Minibinder variants against a bacterial cyclic nucleotide-binding domain-containing protein

Target sequence: MAERIPHEPLLNVEKIRPIMDRISLFGGLSDLQLHSVFPLLKSVRYRAGETIFKQGDRPSYIYIVVSGKVRLAFDLQQHPLSETEFAPGASFGETSVIGIQAHCASTIAVEDTELAAMSREALMSIFAADKELFGLLTLNIAREASRRLHRADALLVEYARSQPCHLSSAAS

Starting binder sequence: MSYEELIEEIASLREEARELGEEDAEETLRFLEAALEAIVSQLGDDDEETLEEIFEIFARFLSRIREYLRARRRARRS

Modelled complex:
């Protein structure tokens, strides 16, 4: 089923207000700047067990969890590299904006979940209209993406260290 | 990396992506350049730690793109 438009308008902050302090993408934005962002967000809903995007897809959006919970699912579930779950206020899908073509994981709704979605096109429209807002948003996105990379790298190192006779990479 | 070094690296990688026909990489690099410019333009002297953090983050993004493009170039030669 294609994305559905919610009954509540995105400019209605009552839906997001309880989690506003948790949304790292909105860190440092003024009320006026937030009002500029809300019209660019689309609401979409998933039932428990539904896949938001699969490994190999081209994710089209950065998502913010409004309610519910989302989990990363990896092909190598025999030794979990990350069991990252995204609770209300968390974002995911940053690779659709700043990443390379690496489609290494799927995302699955753990329970009935509502997401706010923002496309790269919507972000670029902000650049033309409000460079300061664009800079703040992309700073927040970059920090989140970096945190994800550090966690993934740490899990890979821990896995390599636990292997018998494993050869560590030569460091200079 | 300095801001100038990051901008130069982005320009170099964009040229390489264009030569290889890697449109997604080229578009991503354009976005990263715009983002870096916008972030730096709004940070001041009191934000030196944040600037260093951002430069390291972007250097890592560029390193991953460089690795991707080098792999694509090798595959194209075979």

All structures and binding outcomes here were computed predictions, and none came from an assay.

The substitution I57→L was predicted to weaken affinity for the target. In the binder's third helix, I57 had rested against target A142, R143 and S146. Leucine kept A142 and S146 but lost R143, and the salt bridge from binder E53 to R143 also disappeared. Isoleucine's branching near the backbone probably suited this spot better. The starting design remained the template, the best design so far.

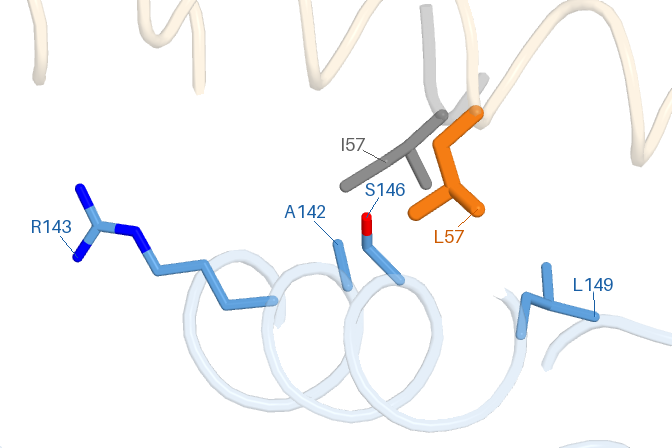
I57→L beside target A142, R143, S146 and L149, with the old side chain gray, the new one orange and target residues blue. Here and below, any dashes link polar atoms that lie close in one sampled model; the description keeps to bonds found in a majority of the models.

Adding I54→V to the binder was expected to make binding tighter. I54, also in the third helix, had lain against target L139, which the shorter valine only grazed. Reduced contact did not explain the gain. This variant became the template.

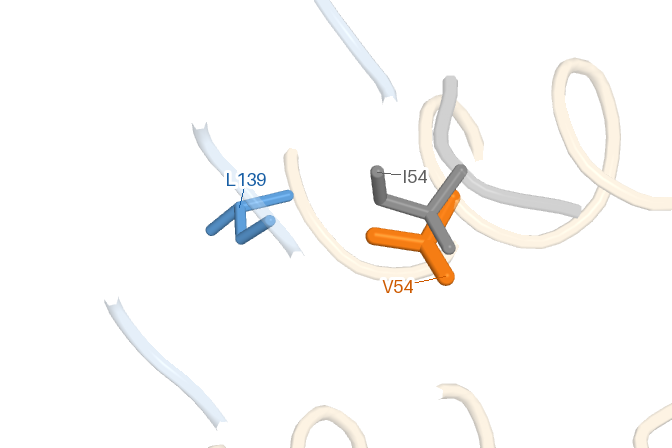
I54→V next to target L139.

E37→N was predicted to render the binder far less potent at binding than the template. E37, in the second helix, had only brushed target K131, and asparagine made no lasting contact. Losing a negative charge near that lysine may have mattered, though so faint a contact hardly accounted for the size of the drop.

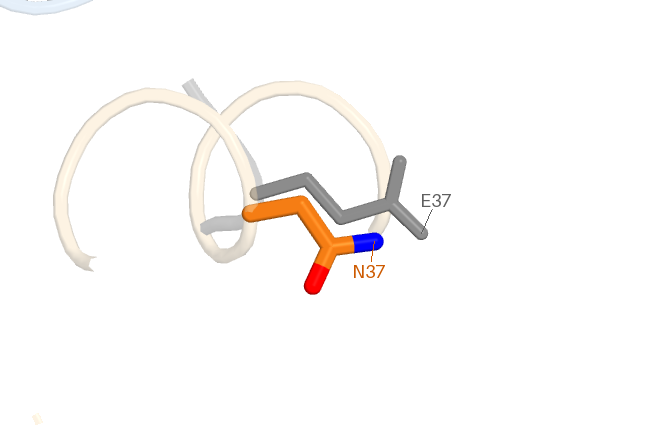
E37→N, with no target residue near enough to be drawn.

In simulations, the A35→S + I57→L + F61→L + R74→A variant was predicted to bind far less favorably than the template. Binder F61 had spanned target I98, A142, A145, S146 and L149, whereas leucine reached only I98. L57 again lost R143, and the E53 salt bridge went too. S35 kept alanine's contact with target T138, and position 74 stayed off the interface. The reduced coverage at 61 was a plausible cause, but was not isolated.

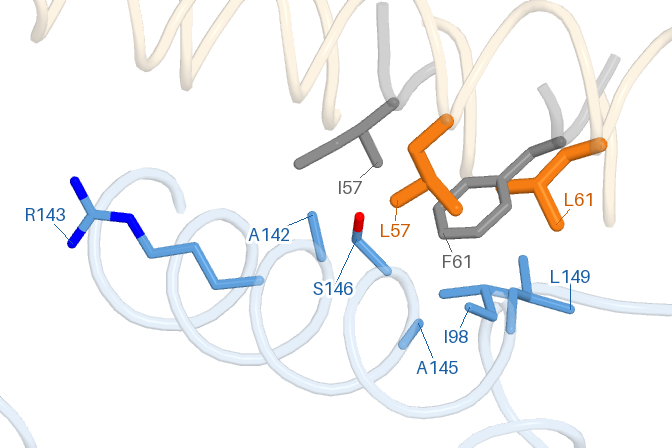
F61→L and I57→L among target I98, A142, R143, A145, S146 and L149.

Our model suggested that A35→R + S41→Y + E53→F + R64→Q greatly hindered recognition of the target. The variant could not be placed reliably, so its contacts were unknown. It removed the charges with which binder E53 and R64 had paired with target R143 and D153. It also put bulky residues at 35, against target T138, and at 41, near K131. Any of these could have contributed.

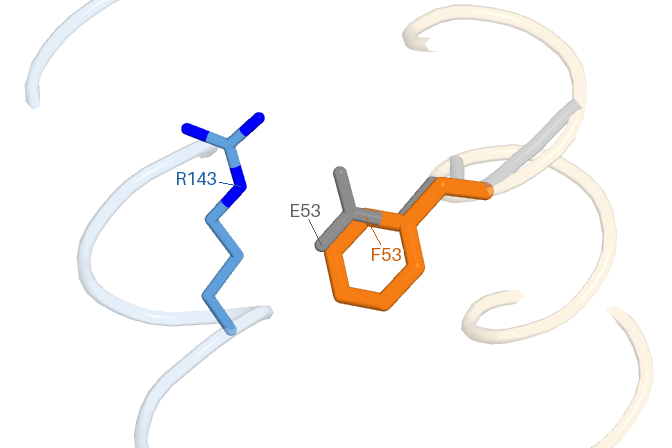
E53→F near target R143, with the variant laid onto the earlier design's pose.

The pair I57→L + F61→L was predicted to weaken affinity sharply. L61 again touched only target I98, while L57 met A142 and A145 and gave up R143 and S146. The two leucines were thus enough for a large loss without the substitutions at 35 and 74. I57→L alone had cost less, albeit on the earlier template, which suggested that the F61 ring mattered.

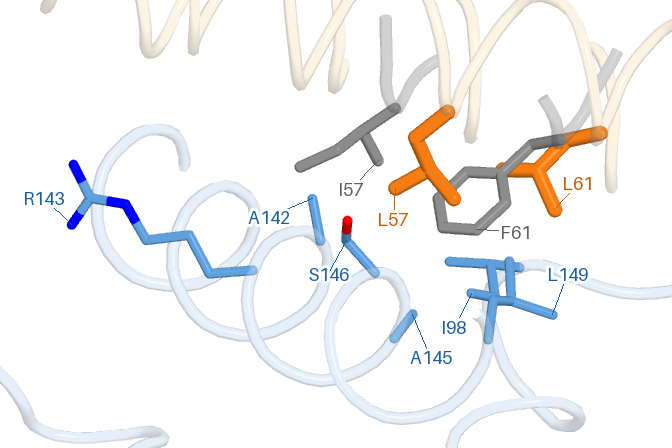
F61→L and I57→L against target I98, A142, R143, A145, S146 and L149.

Adding F61→R was expected to make binding much weaker. Arginine only skimmed target I98 and A145, and the neighboring binder R60 lost its contact with target H150. This single substitution isolated position 61. A flexible, charged side chain was evidently a poor replacement for a flat ring on this largely nonpolar patch.

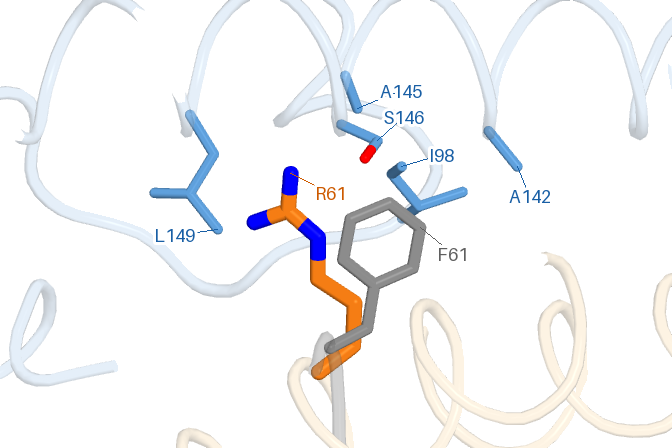
F61→R facing target I98, A142, A145, S146 and L149.

D24→H + E27→V + A35→G + F61→Y was predicted to leave the binder far less potent at binding. The salt bridges from binder D24 to target R58 and from E27 to R120 were lost, although H24 formed hydrogen bonds to R120 and the G99 backbone. Glycine at 35 left little against T138. Y61 kept only I98 and A145, perhaps because its hydroxyl fitted the patch poorly. The substitutions' separate effects could not be told apart.

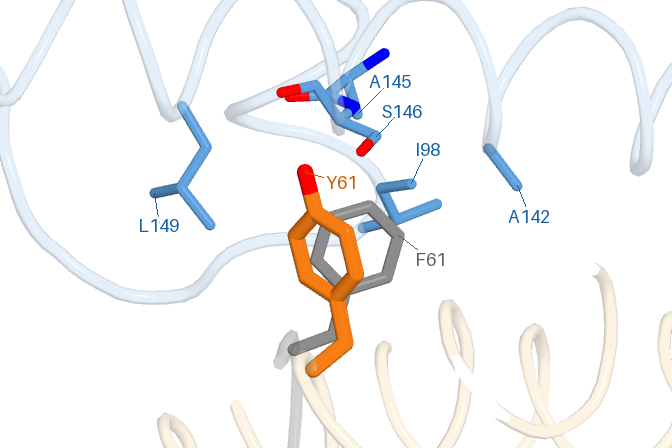
F61→Y alongside target I98, A142, A145, S146 and L149.

The A38→G variant was computed to bind less favorably than the template. The methyl group of A38, in the second helix, had sat against target K131 and F134, while glycine made only glancing contact with F134 and G135. Even this small side chain seemed to fill useful space, and glycine also tends to destabilize helices.

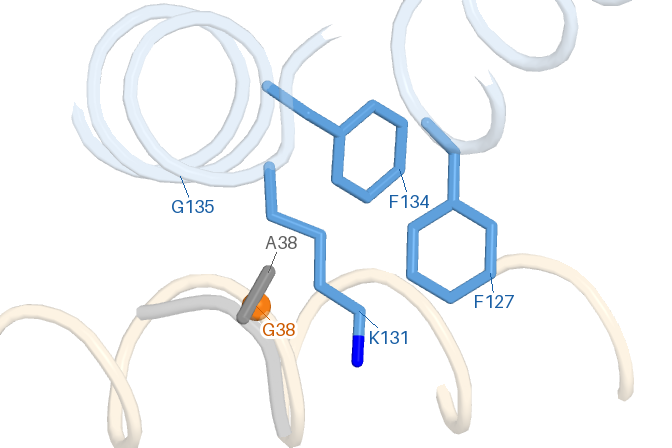
A38→G near target F127, K131, F134 and G135.

Our model suggested that F31→M + R64→Q strongly hindered recognition. Binder F31 had nestled among target V97, L123, M124, F134 and T138, and methionine lost V97 and T138. Q64 traded arginine's contact with L149 and salt bridge to D153 for contact with Q101. The slimmer methionine may have underfilled a hydrophobic pocket, but it was never tried alone.

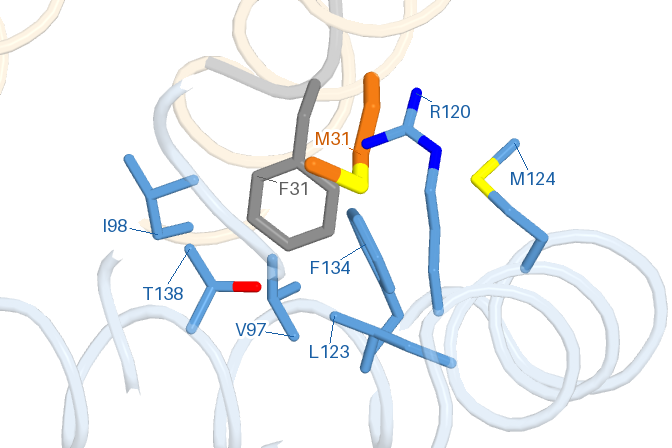
F31→M amid target V97, I98, R120, L123, M124, F134 and T138.

A25→W + I39→W + F61→Y + R74→N was predicted to weaken affinity greatly. No dependable binding arrangement emerged. In the template, binder A25 had touched target I100, and I39 had fitted against G135, T138 and L139. Tryptophans may have been too large for these sites, though the tyrosine at 61 was also suspect.

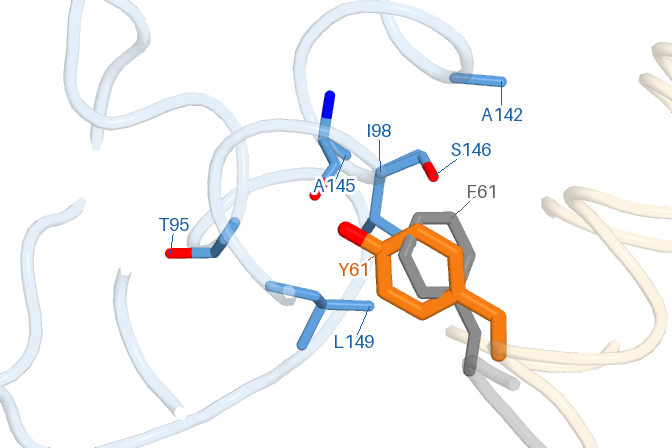
F61→Y with target T95, I98, A142, A145, S146 and L149.

Adding R64→T + R74→K was expected to make binding weaker. Like glutamine before it, T64 touched target Q101 in place of L149 and D153. Neither residue at 74 engaged the target, so the change at 64 was the likelier cause, with threonine apparently offering too little for the contacts it gave up.

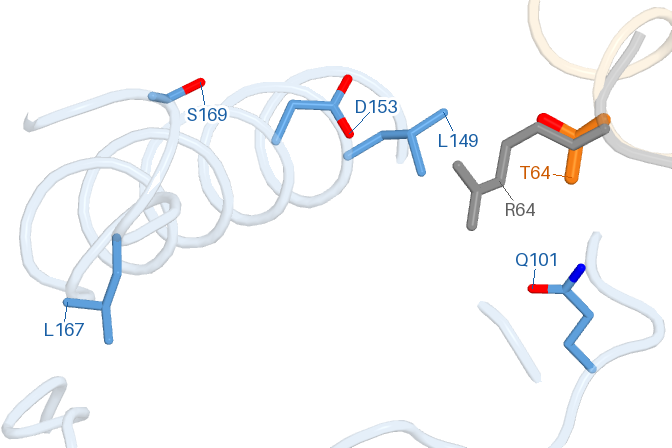
R64→T near target Q101, L149, D153, L167 and S169.

L32→Q + R64→D was predicted to render the binder more potent at binding. Binder L32 had leaned on target I98, and glutamine instead formed a hydrogen bond to that residue's backbone, a polar partner that leucine's side chain could not use. D64 also moved from L149 and D153 to Q101, which showed that the R64 salt bridge was dispensable in this combination. Elsewhere, binder E53 gained a hydrogen bond to target S146, while T28 lost one to the G99 backbone. Neither substitution could be credited alone, and both were carried into the new template.

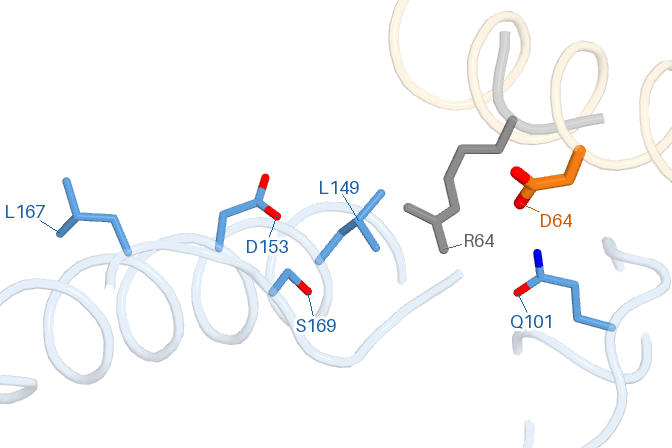
R64→D near target Q101, L149, D153, L167 and S169.

In simulations, the E27→D + Q42→V + F55→N + I65→V variant was predicted to bind more favorably than the template. Binder Q42 had touched target L136, and the compact, nonpolar valine added E132 and G135. The shorter D27 gave up the salt bridge to R120, but also no longer lay close to the like-charged target E121. V65 kept the contact with I100, and position 55 stayed clear of the target. Closer packing at 42 and less repulsion at 27 were possible explanations, neither tested separately. This variant became the template.

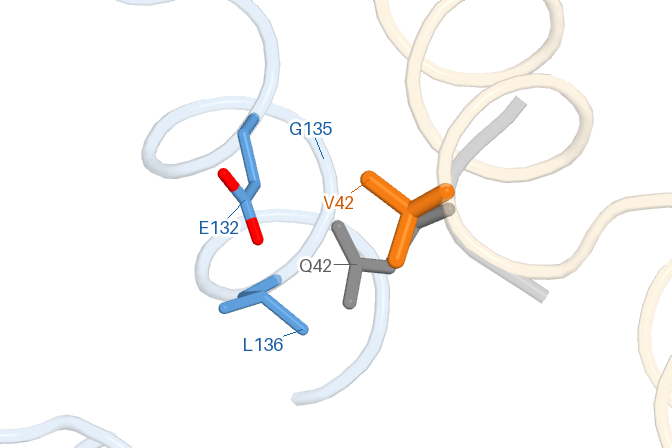
Q42→V against target E132, G135 and L136.

Our model suggested that F58→Y hindered recognition. Binder F58, in the third helix, had touched target A142, whereas tyrosine shifted to I98. Binder F31 lost its contact with I98, and the Q32 hydrogen bond moved from the backbone of I98 to that of V97. The added hydroxyl appeared to disturb the arrangement around I98, and the template was kept.

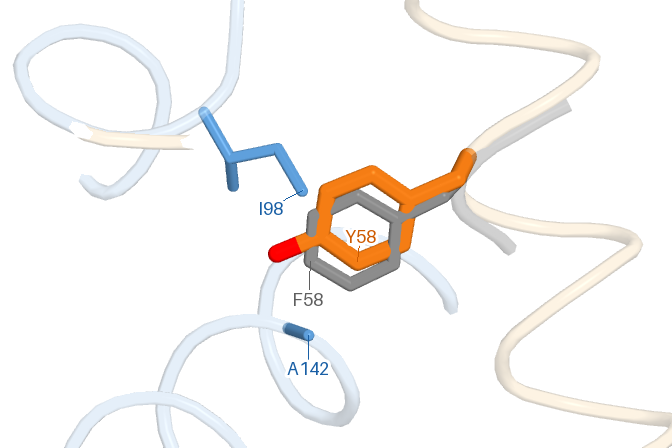
F58→Y with target I98 and A142.

The best design overall therefore carried E27→D + L32→Q + Q42→V + I54→V + F55→N + R64→D + I65→V. It was predicted to bind far better than the starting design, with a confidently modelled interface.

Final binder sequence: MSYEELIEEIASLREEARELGEEDAEDTLRFQEAALEAIVSVLGDDDEETLEEVNEIFARFLSDVREYLRARRRARRS

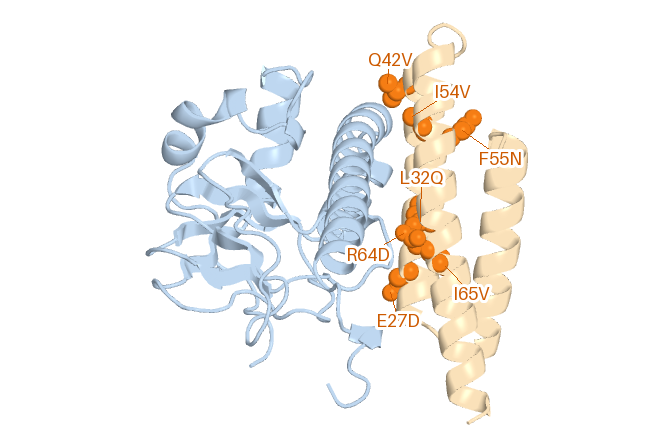
The whole final complex, with the target pale blue, the binder pale orange and side chains that differ from the start as orange spheres.

Overall, the predictions favored two helices anchored by phenylalanines: binder F31 in the pocket lined by target I98, L123, M124, F134 and T138, and F61 across I98, A142, A145 and L149. Every variant that replaced either fared much worse, although only F61→R did so as a single substitution. Around these anchors, the model preferred isoleucine to leucine at 57, phenylalanine to tyrosine at 58, valine to isoleucine at 54, and alanine to glycine at 38. The best design also laid nonpolar A35, I39 and V42 along the target helix that carries G135 and T138.

At the edges, the favored design matched target charges, with binder D24 against R58, E37 against K131, E53 against R143 and R60 against D153. Of these, only E37 was replaced alone, at a large predicted cost. Q32 and D64, which arrived together, supplied hydrogen bonds to the target's I98 backbone and Q101, and the original salt bridges at 27 and 64 were not required. The predictions argued against glycine on the contact face, smaller or more polar replacements for the anchor rings and, less certainly, bulky residues at the close-fitting positions 25, 35 and 39.